The target is a DUF3240 domain-containing protein from Sterolibacteriaceae, and the sequence used here may be just one domain of it.

Target sequence: MRPDSDACLKLILPRALEEQVVEFLLHRPQLAGAFVACAVDGHGSSRFMVSAGEEVRGRTERVKIEILTREDMARELVQELRALLPDTNVSYWITAVLAAGSFS

Starting binder: NRREAEFFERAVRIMYRILARLLRRYRNGGDRNEDEIREIVEISEQQLRVMEARLRRMEREDGGEVSEILREAREYLEKIKSVLEELKRELQQ

A model of the two together, with the target as the first chain:
Amino acid sequence: MRPDSDACLKLILPRALEEQVVEFLLHRPQLAGAFVACAVDGHGSSRFMVSAGEEVRGRTERVKIEILTREDMARELVQELRALLPDTNVSYWITAVLAAGSFS
Amino acid sequence: NRREAEFFERAVRIMYRILARLLRRYRNGGDRNEDEIREIVEISEQQLRVMEARLRRMEREDGGEVSEILREAREYLEKIKSVLEELKRELQQ
């Protein structure tokens, strides 16, 4: 846990990209010290959350990755990932974090 | 700069290792979920175009300081192209 984390970077990406992104993040501990990943279903008519093929089938095979870090580091991660990944299949947003910590 | 070149080369190497492992698993009669593999190939080809464009830009801008790192990245990109062609051939059988 980074002591000064004030942001959460959230990524939505195809399951096909999960392993690459996770391994990439593990090589950037200064930027992405702690993160979690979970399978999610995307819904709605927005292409932000769902690909065209998934819209037809009504389901999505997506992974959400949440990265707790500083805002400037989250933005740097976005720039690095944008240089490596197809942007038509990856979505992100950054939220503010009021407090973060660990009980240990 | 050197840090960016090292990161890029590592990212390309990671992509290669993952795809090469997938090809070996598919050939050895492992899980043969063809729809999943087709999706991986499609997305990987999009990713390859992005990585190729970035590598070309880095090669043009390099004054020689990171030329060996970029050469290694180029080698892995070519290996990725070969693995993707092999995966596509396997899917046509």

The site spans two helices of the target and their neighboring loops. One side runs from Pro14 to Arg28 and includes the acidic Glu19 and Glu23. The other runs from Glu76 to Thr88 and includes the nonpolar Leu84, Leu85 and Pro86. The binder meets this surface with its first two helices.

All structures and outcomes here are computed, and none has been tested in the lab. Substitutions are always in the binder, and each candidate is built on, and compared with, the best design so far.

## Candidate 1: Phe7Leu/Arg54Phe

Phe7, in the first helix, rests on the target's Arg28 and Glu80, while Arg54, in the second, lies against its Ala83. What does Phe7Leu/Arg54Phe do?

Prediction: The calculation strongly disfavors it. The model cannot place the binder reliably, and neither substitution can be blamed individually.

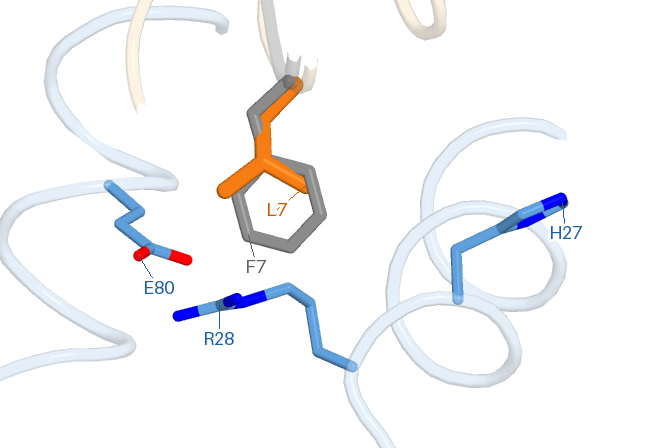
Phe7Leu overlaid on the earlier binding position near target His27, Arg28 and Glu80, with the old side chain gray, the new one orange and target residues blue. In every panel, a dashed line is a polar contact in that particular model; the text follows the consensus of the predictions, so the two can differ.

## Candidate 2: Ile40Phe

Ile40, in the second helix, contacts the target's Ala16. How does an aromatic ring fare here?

Prediction: Predicted binding is sharply reduced, and no dependable arrangement emerges. The ring may be hard to accommodate in the starting design, which remains the best so far.

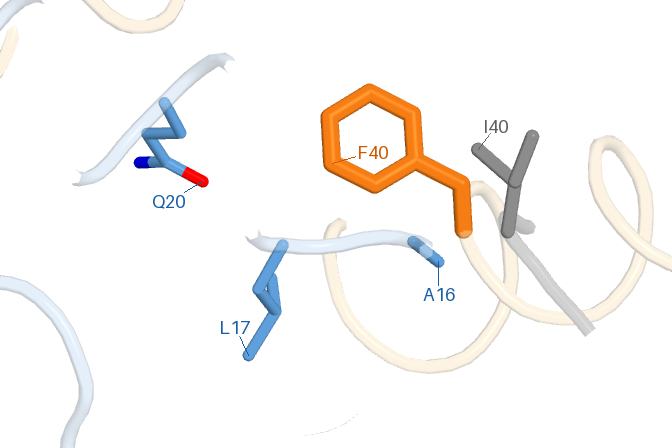
Ile40Phe beside target Ala16, Leu17 and Gln20.

## Candidate 3: Tyr26Phe

Tyr26, late in the first helix, has no lasting contact with the target. Does its hydroxyl matter?

Prediction: Predicted binding is essentially unchanged. Phe26 also stays clear of the target, which probably explains the indifference. Tyrosine is kept.

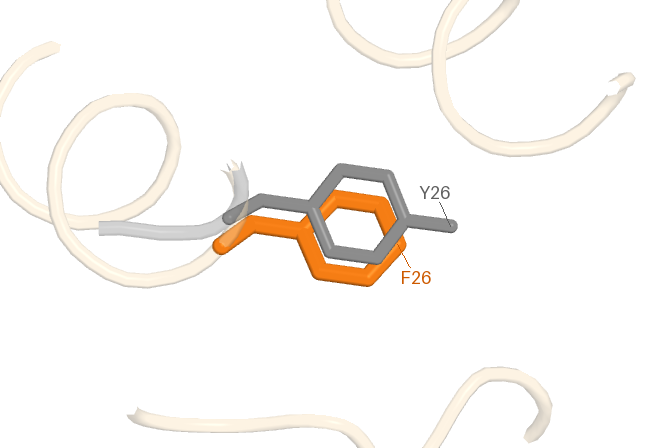
Tyr26Phe, with no target residue near enough to draw.

## Candidate 4: Ala11Ser/Ile14Arg/Ile18Val

Along the first helix, Ala11 touches target Leu84, Ile14 touches Glu23, and Ile18 touches Glu19 and Gln20. What happens when these become serine, arginine and valine?

Prediction: The binder is much less likely to bind, by the model, and its placement becomes uncertain. Polar groups on this nonpolar stripe could be costly, but the three effects cannot be separated.

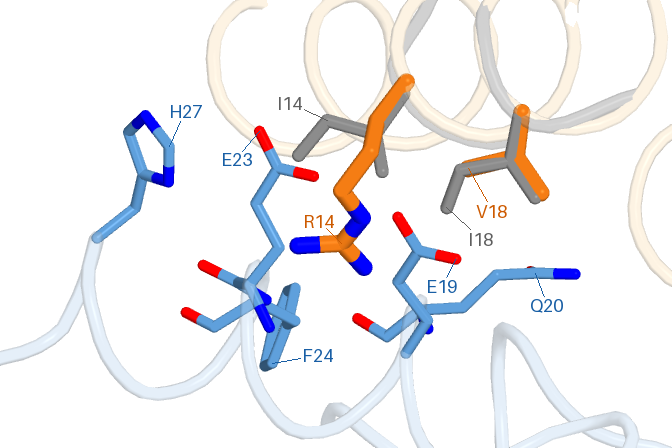
Ile14Arg and Ile18Val overlaid on the earlier binding position, near target Glu19, Gln20, Glu23, Phe24 and His27.

## Candidate 5: Ile18Val

What about Ile18Val alone, trimming one carbon from the side chain that meets target Glu19 and Gln20?

Prediction: The modelled interface improves, making this the best design so far. Val18 keeps the same partners. The binder's Arg21 gains a salt bridge to target Glu23, Arg25 gains one to Glu19, and Ile14 reaches His27, although contacts at Phe7, Phe8 and Arg54 are lost. The smaller residue may let the helix settle closer to the glutamates.

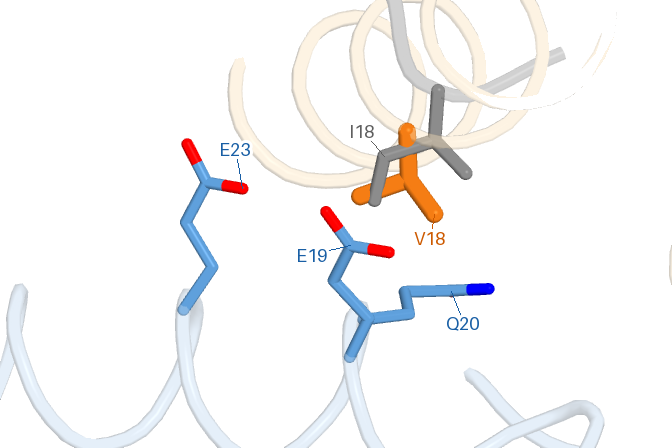
Ile18Val beside target Glu19, Gln20 and Glu23.

## Candidate 6: Phe7Leu/Ile40Phe

With Val18 in place, Phe7 sits against target Phe24, Glu80 and Leu84, and Ile40 still meets Ala16. How does Phe7Leu/Ile40Phe fare in this setting?

Prediction: The predicted effect is positive, and both substitutions carry forward. Leu7 leans on target Arg28, Phe40 covers Ala16, and Arg54 returns to Ala83, while Ile14 leaves His27. Since Ile40Phe was disfavored in the starting design, its effect seems to depend on context: Val18, Leu7 or both may let the helices sit in a way that suits the ring.

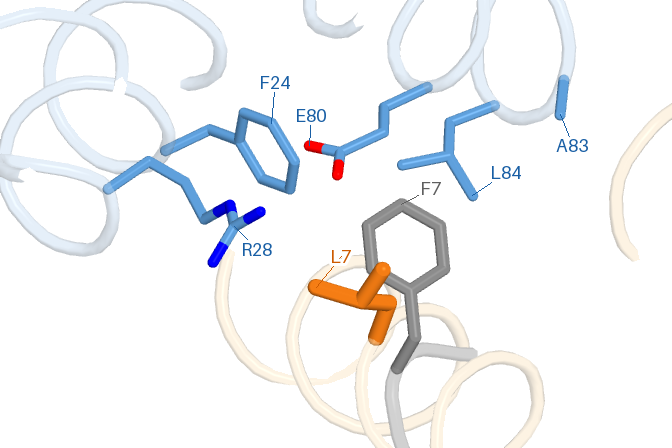
Phe7Leu among target Phe24, Arg28, Glu80, Ala83 and Leu84.

## Candidate 7: Arg10Leu/Gln47Ile

Arg10 lies against target His27. Gln47, in the second helix, hydrogen-bonds to target Gln20 and touches Pro86. What if both become nonpolar?

Prediction: Predicted binding stays about level, so the pair is not adopted. Leu10 contacts target Phe24 and His27, and Ile47 meets Thr88. The new packing may roughly offset the lost hydrogen bond.

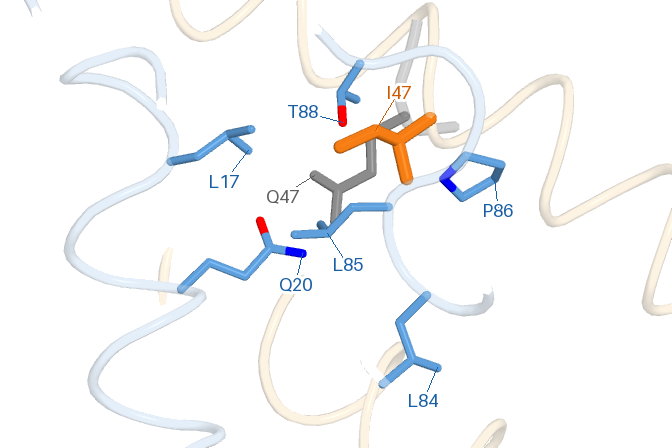
Gln47Ile near target Leu17, Gln20, Leu84, Leu85, Pro86 and Thr88.

## Candidate 8: Ala11Val

Ala11 points its methyl group at target Leu84. What does a branched side chain do here?

Prediction: The modelled interface deteriorates badly. Val11 reaches both Ala83 and Leu84, but the binder's Leu7, Arg10 and Ile14 lose their contacts with target Arg28, His27 and Gln20, respectively. The added bulk probably pries the first helix away.

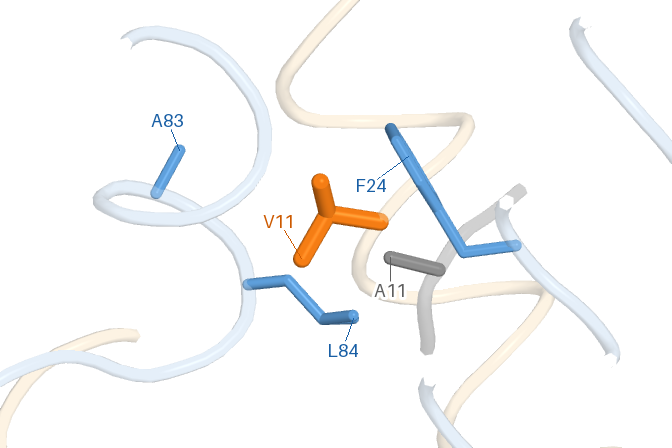
Ala11Val beside target Phe24, Ala83 and Leu84.

## Candidate 9: Ile43Leu/Met51Ser

In the second helix, Ile43 nestles against target Pro14 and Leu17, while Met51 only grazes Leu84. How does Ile43Leu/Met51Ser compare?

Prediction: The predicted effect is strongly negative. Leu43 keeps Leu17 but loses Pro14, Ser51 makes no consistent contact, and the first helix loses the same contacts as in candidate 8. Poorer nonpolar packing at either position could be responsible.

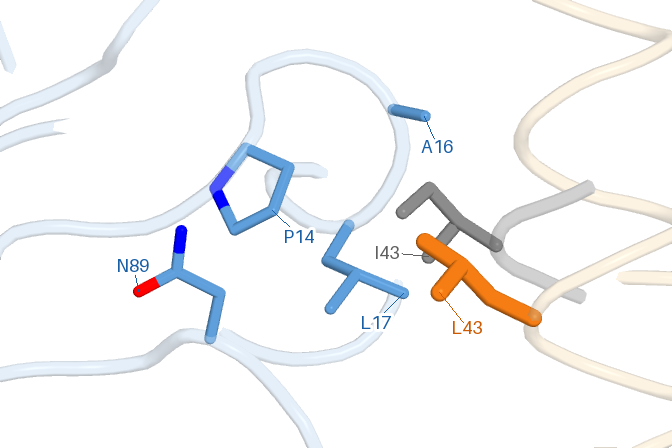
Ile43Leu near target Pro14, Ala16, Leu17 and Asn89.

## Candidate 10: Arg25Gln/Arg54Glu

Arg25 forms a salt bridge with target Glu19, and Arg54 rests on Ala83. What follows from making the first neutral and the second negative?

Prediction: Predicted binding falls steeply, and the model finds no convincing complex. Losing positive charge against an acidic site is a plausible cause, though the substitutions are not tested separately.

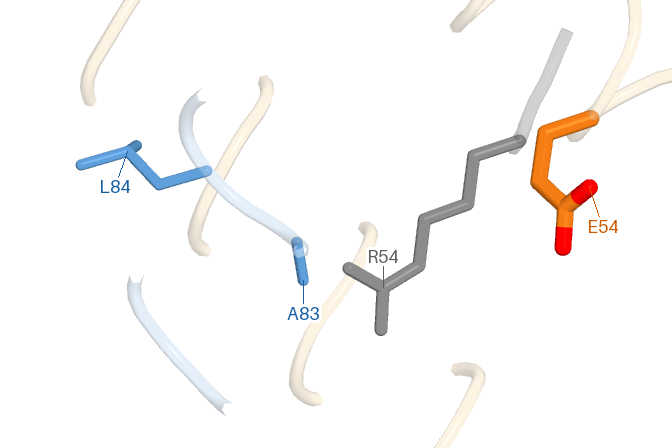
Arg54Glu beside target Ala83 and Leu84.

## Candidate 11: Arg10Pro/Arg17Lys/Val18Tyr

Arg10 touches target His27, Arg17 has no regular partner, and Val18 fits against Glu19 and Gln20. How does the first helix respond to proline, lysine and tyrosine at these positions?

Prediction: This candidate is heavily disfavored by the calculation, with no trustworthy placement. Proline tends to disrupt helices, and tyrosine may crowd a spot that suits valine, so there is more than one suspect.

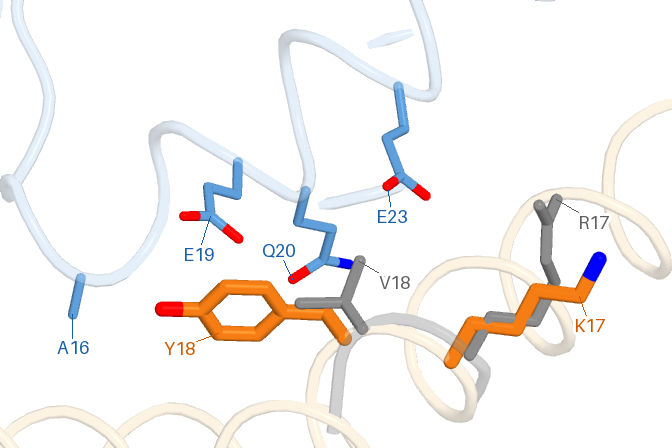
Val18Tyr and Arg17Lys near target Ala16, Glu19, Gln20 and Glu23.

## Candidate 12: Ala11Thr/Arg54Glu

Ala11 and Arg54 contact neighboring target residues, Leu84 and Ala83. What does Ala11Thr/Arg54Glu change?

Prediction: By the model, the binder is far less likely to bind. It docks differently, with Thr11 hydrogen-bonding to target Glu18 and Glu54 making no stable contact. Threonine branches like valine and may crowd the original fit, but the charge reversal could also contribute.

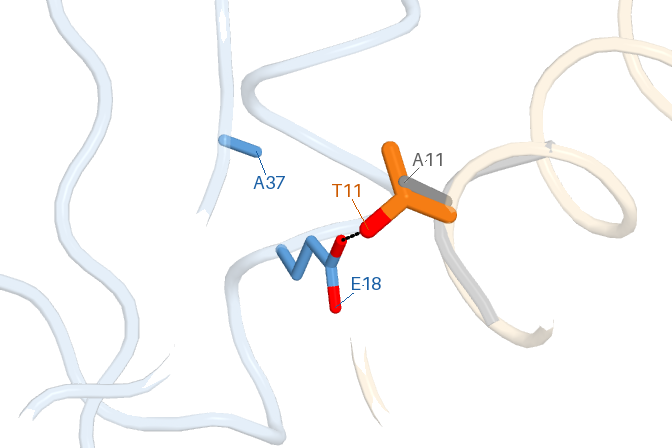
Ala11Thr near target Glu18 and Ala37, with the old binder overlaid on the new binding position.

## Candidate 13: Ile14Asn

Ile14 lies across target Gln20 and Glu23. How does a polar amide fare among these polar neighbors?

Prediction: Predicted binding is greatly reduced. Asn14 hydrogen-bonds to the target backbone at Gln20 and Phe24 and touches Glu23, Phe24 and Leu84. The binder shifts, however, and Leu7, Arg10 and Met15 lose earlier partners. The new bonds probably fail to repay the cost of burying an amide and giving up isoleucine's packing.

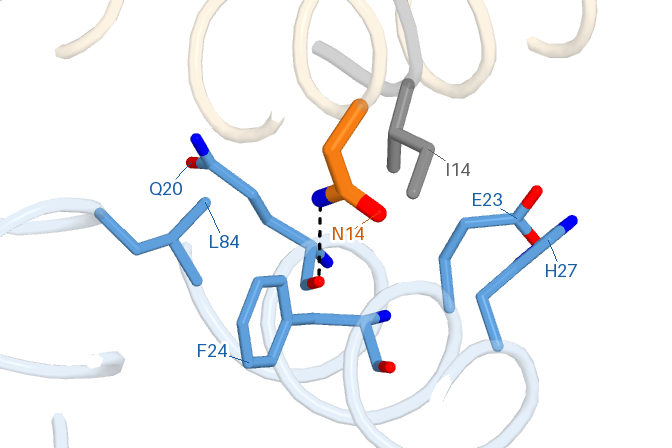
Ile14Asn among target Gln20, Glu23, Phe24, His27 and Leu84.

## Candidate 14: Arg17Gln/Arg21Leu/Glu39Lys

Arg21 forms salt bridges with target Glu19 and Glu23, while Arg17 and Glu39 have no persistent target contacts. What comes of changing the charge at all three?

Prediction: The effect on predicted binding is severely negative, leaving the binder's position unresolved. Leucine cannot pair with the glutamates, which makes Arg21Leu the likeliest cause, though it is not isolated.

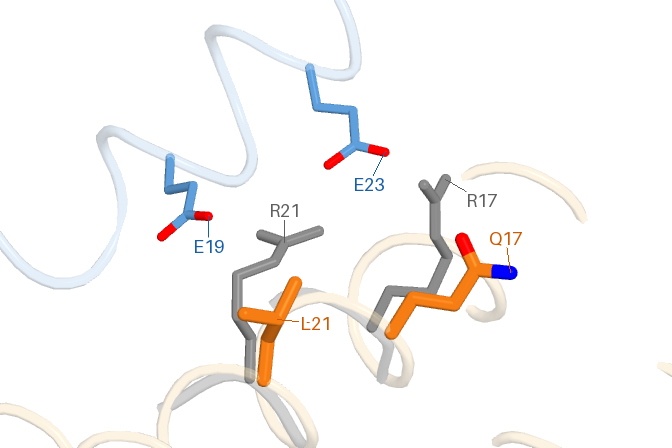
Arg21Leu and Arg17Gln overlaid on the earlier binding position, near target Glu19 and Glu23.

## Candidate 15: Arg10Leu/Glu36Leu/Gln47Ile

Arg10 touches target His27, and Gln47 meets Gln20 and Pro86. Glu36, early in the second helix, forms a salt bridge with target Arg15. What if Glu36Leu joins the substitutions from candidate 7?

Prediction: Predicted binding is improved, and all three enter the best design so far. Leu36 lies against target Arg15 and Ala16, Leu10 against Phe24 and His27, and Ile47 against Leu85, Pro86 and Thr88. Because the other two were neutral as a pair, Glu36Leu makes the difference in this combination. Covering Ala16 and the carbon chain of Arg15 may be worth more than a salt bridge that competes with water.

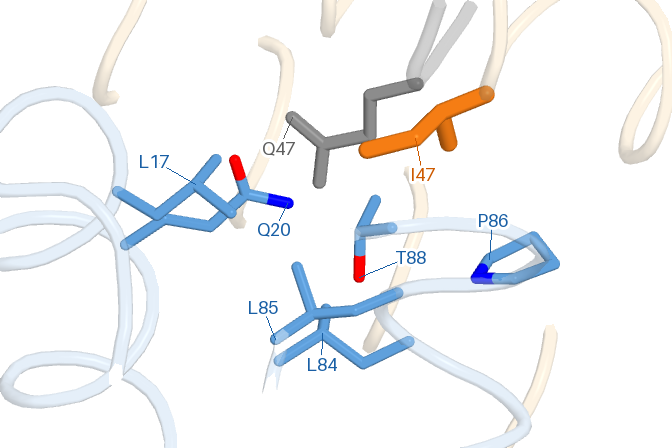
Gln47Ile among target Leu17, Gln20, Leu84, Leu85, Pro86 and Thr88.

## Candidate 16: Gly30Glu/Met51Tyr

Gly30 sits in the loop between the first two helices, without a steady target partner, and Met51 now rests on target Leu84. What does Gly30Glu/Met51Tyr do?

Prediction: The calculation favors it, and both substitutions are kept. Tyr51 covers target Leu84 and Pro86 and hydrogen-bonds to the Leu84 backbone, although Leu7, Ala11 and Met15 give up some contact. Glu30 stays off the target. Tyrosine's ring and hydroxyl are the likelier source of the gain, but an effect on the loop cannot be excluded.

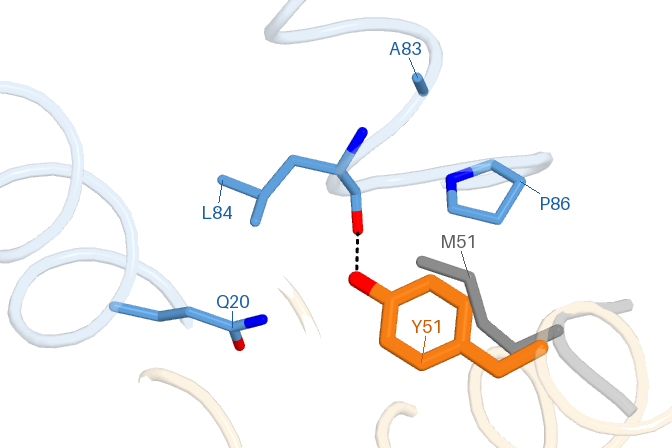
Met51Tyr near target Gln20, Ala83, Leu84 and Pro86.

## What this target wants

Candidate 16 is the best design overall, with a confidently modelled interface and predicted binding far better than at the start.

Final binder: NRREAELFELAVRIMYRVLARLLRRYRNGEDRNEDLIREFVEISEQILRVYEARLRRMEREDGGEVSEILREAREYLEKIKSVLEELKRELQQ

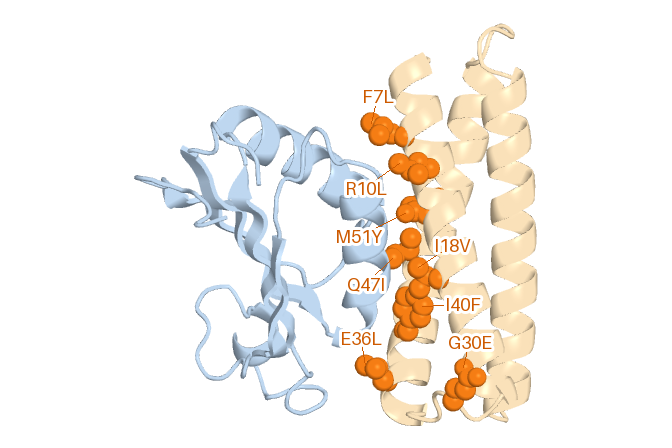
The final complex, with the target pale blue, the binder pale orange and side chains that differ from the start shown as orange spheres.

On the binder's first helix, the predictions favor a compact nonpolar stripe of Leu7, Leu10, Ile14 and Val18, running from the target's Arg28 to its Glu19, with a small alanine at position 11. Beyond that stripe, they favor keeping Arg21 and Arg25 opposite the target's Glu19 and Glu23.

On the second helix, they favor nonpolar cover: Leu36, Phe40 and Ile43 over the target's Arg15 to Leu17, and Ile47, Val50 and Tyr51 over its Leu84 to Thr88. Tyr51 and Arg54 add hydrogen bonds to the target backbone. Phe40 is favored only alongside Leu7 and Val18.

The calculation disfavors valine at position 11 and asparagine at 14, even though both make new contacts. Every combination that removes Arg21, Arg25 or Arg54, or shrinks Met51 to serine, is also disfavored, though none of these changes is tested alone.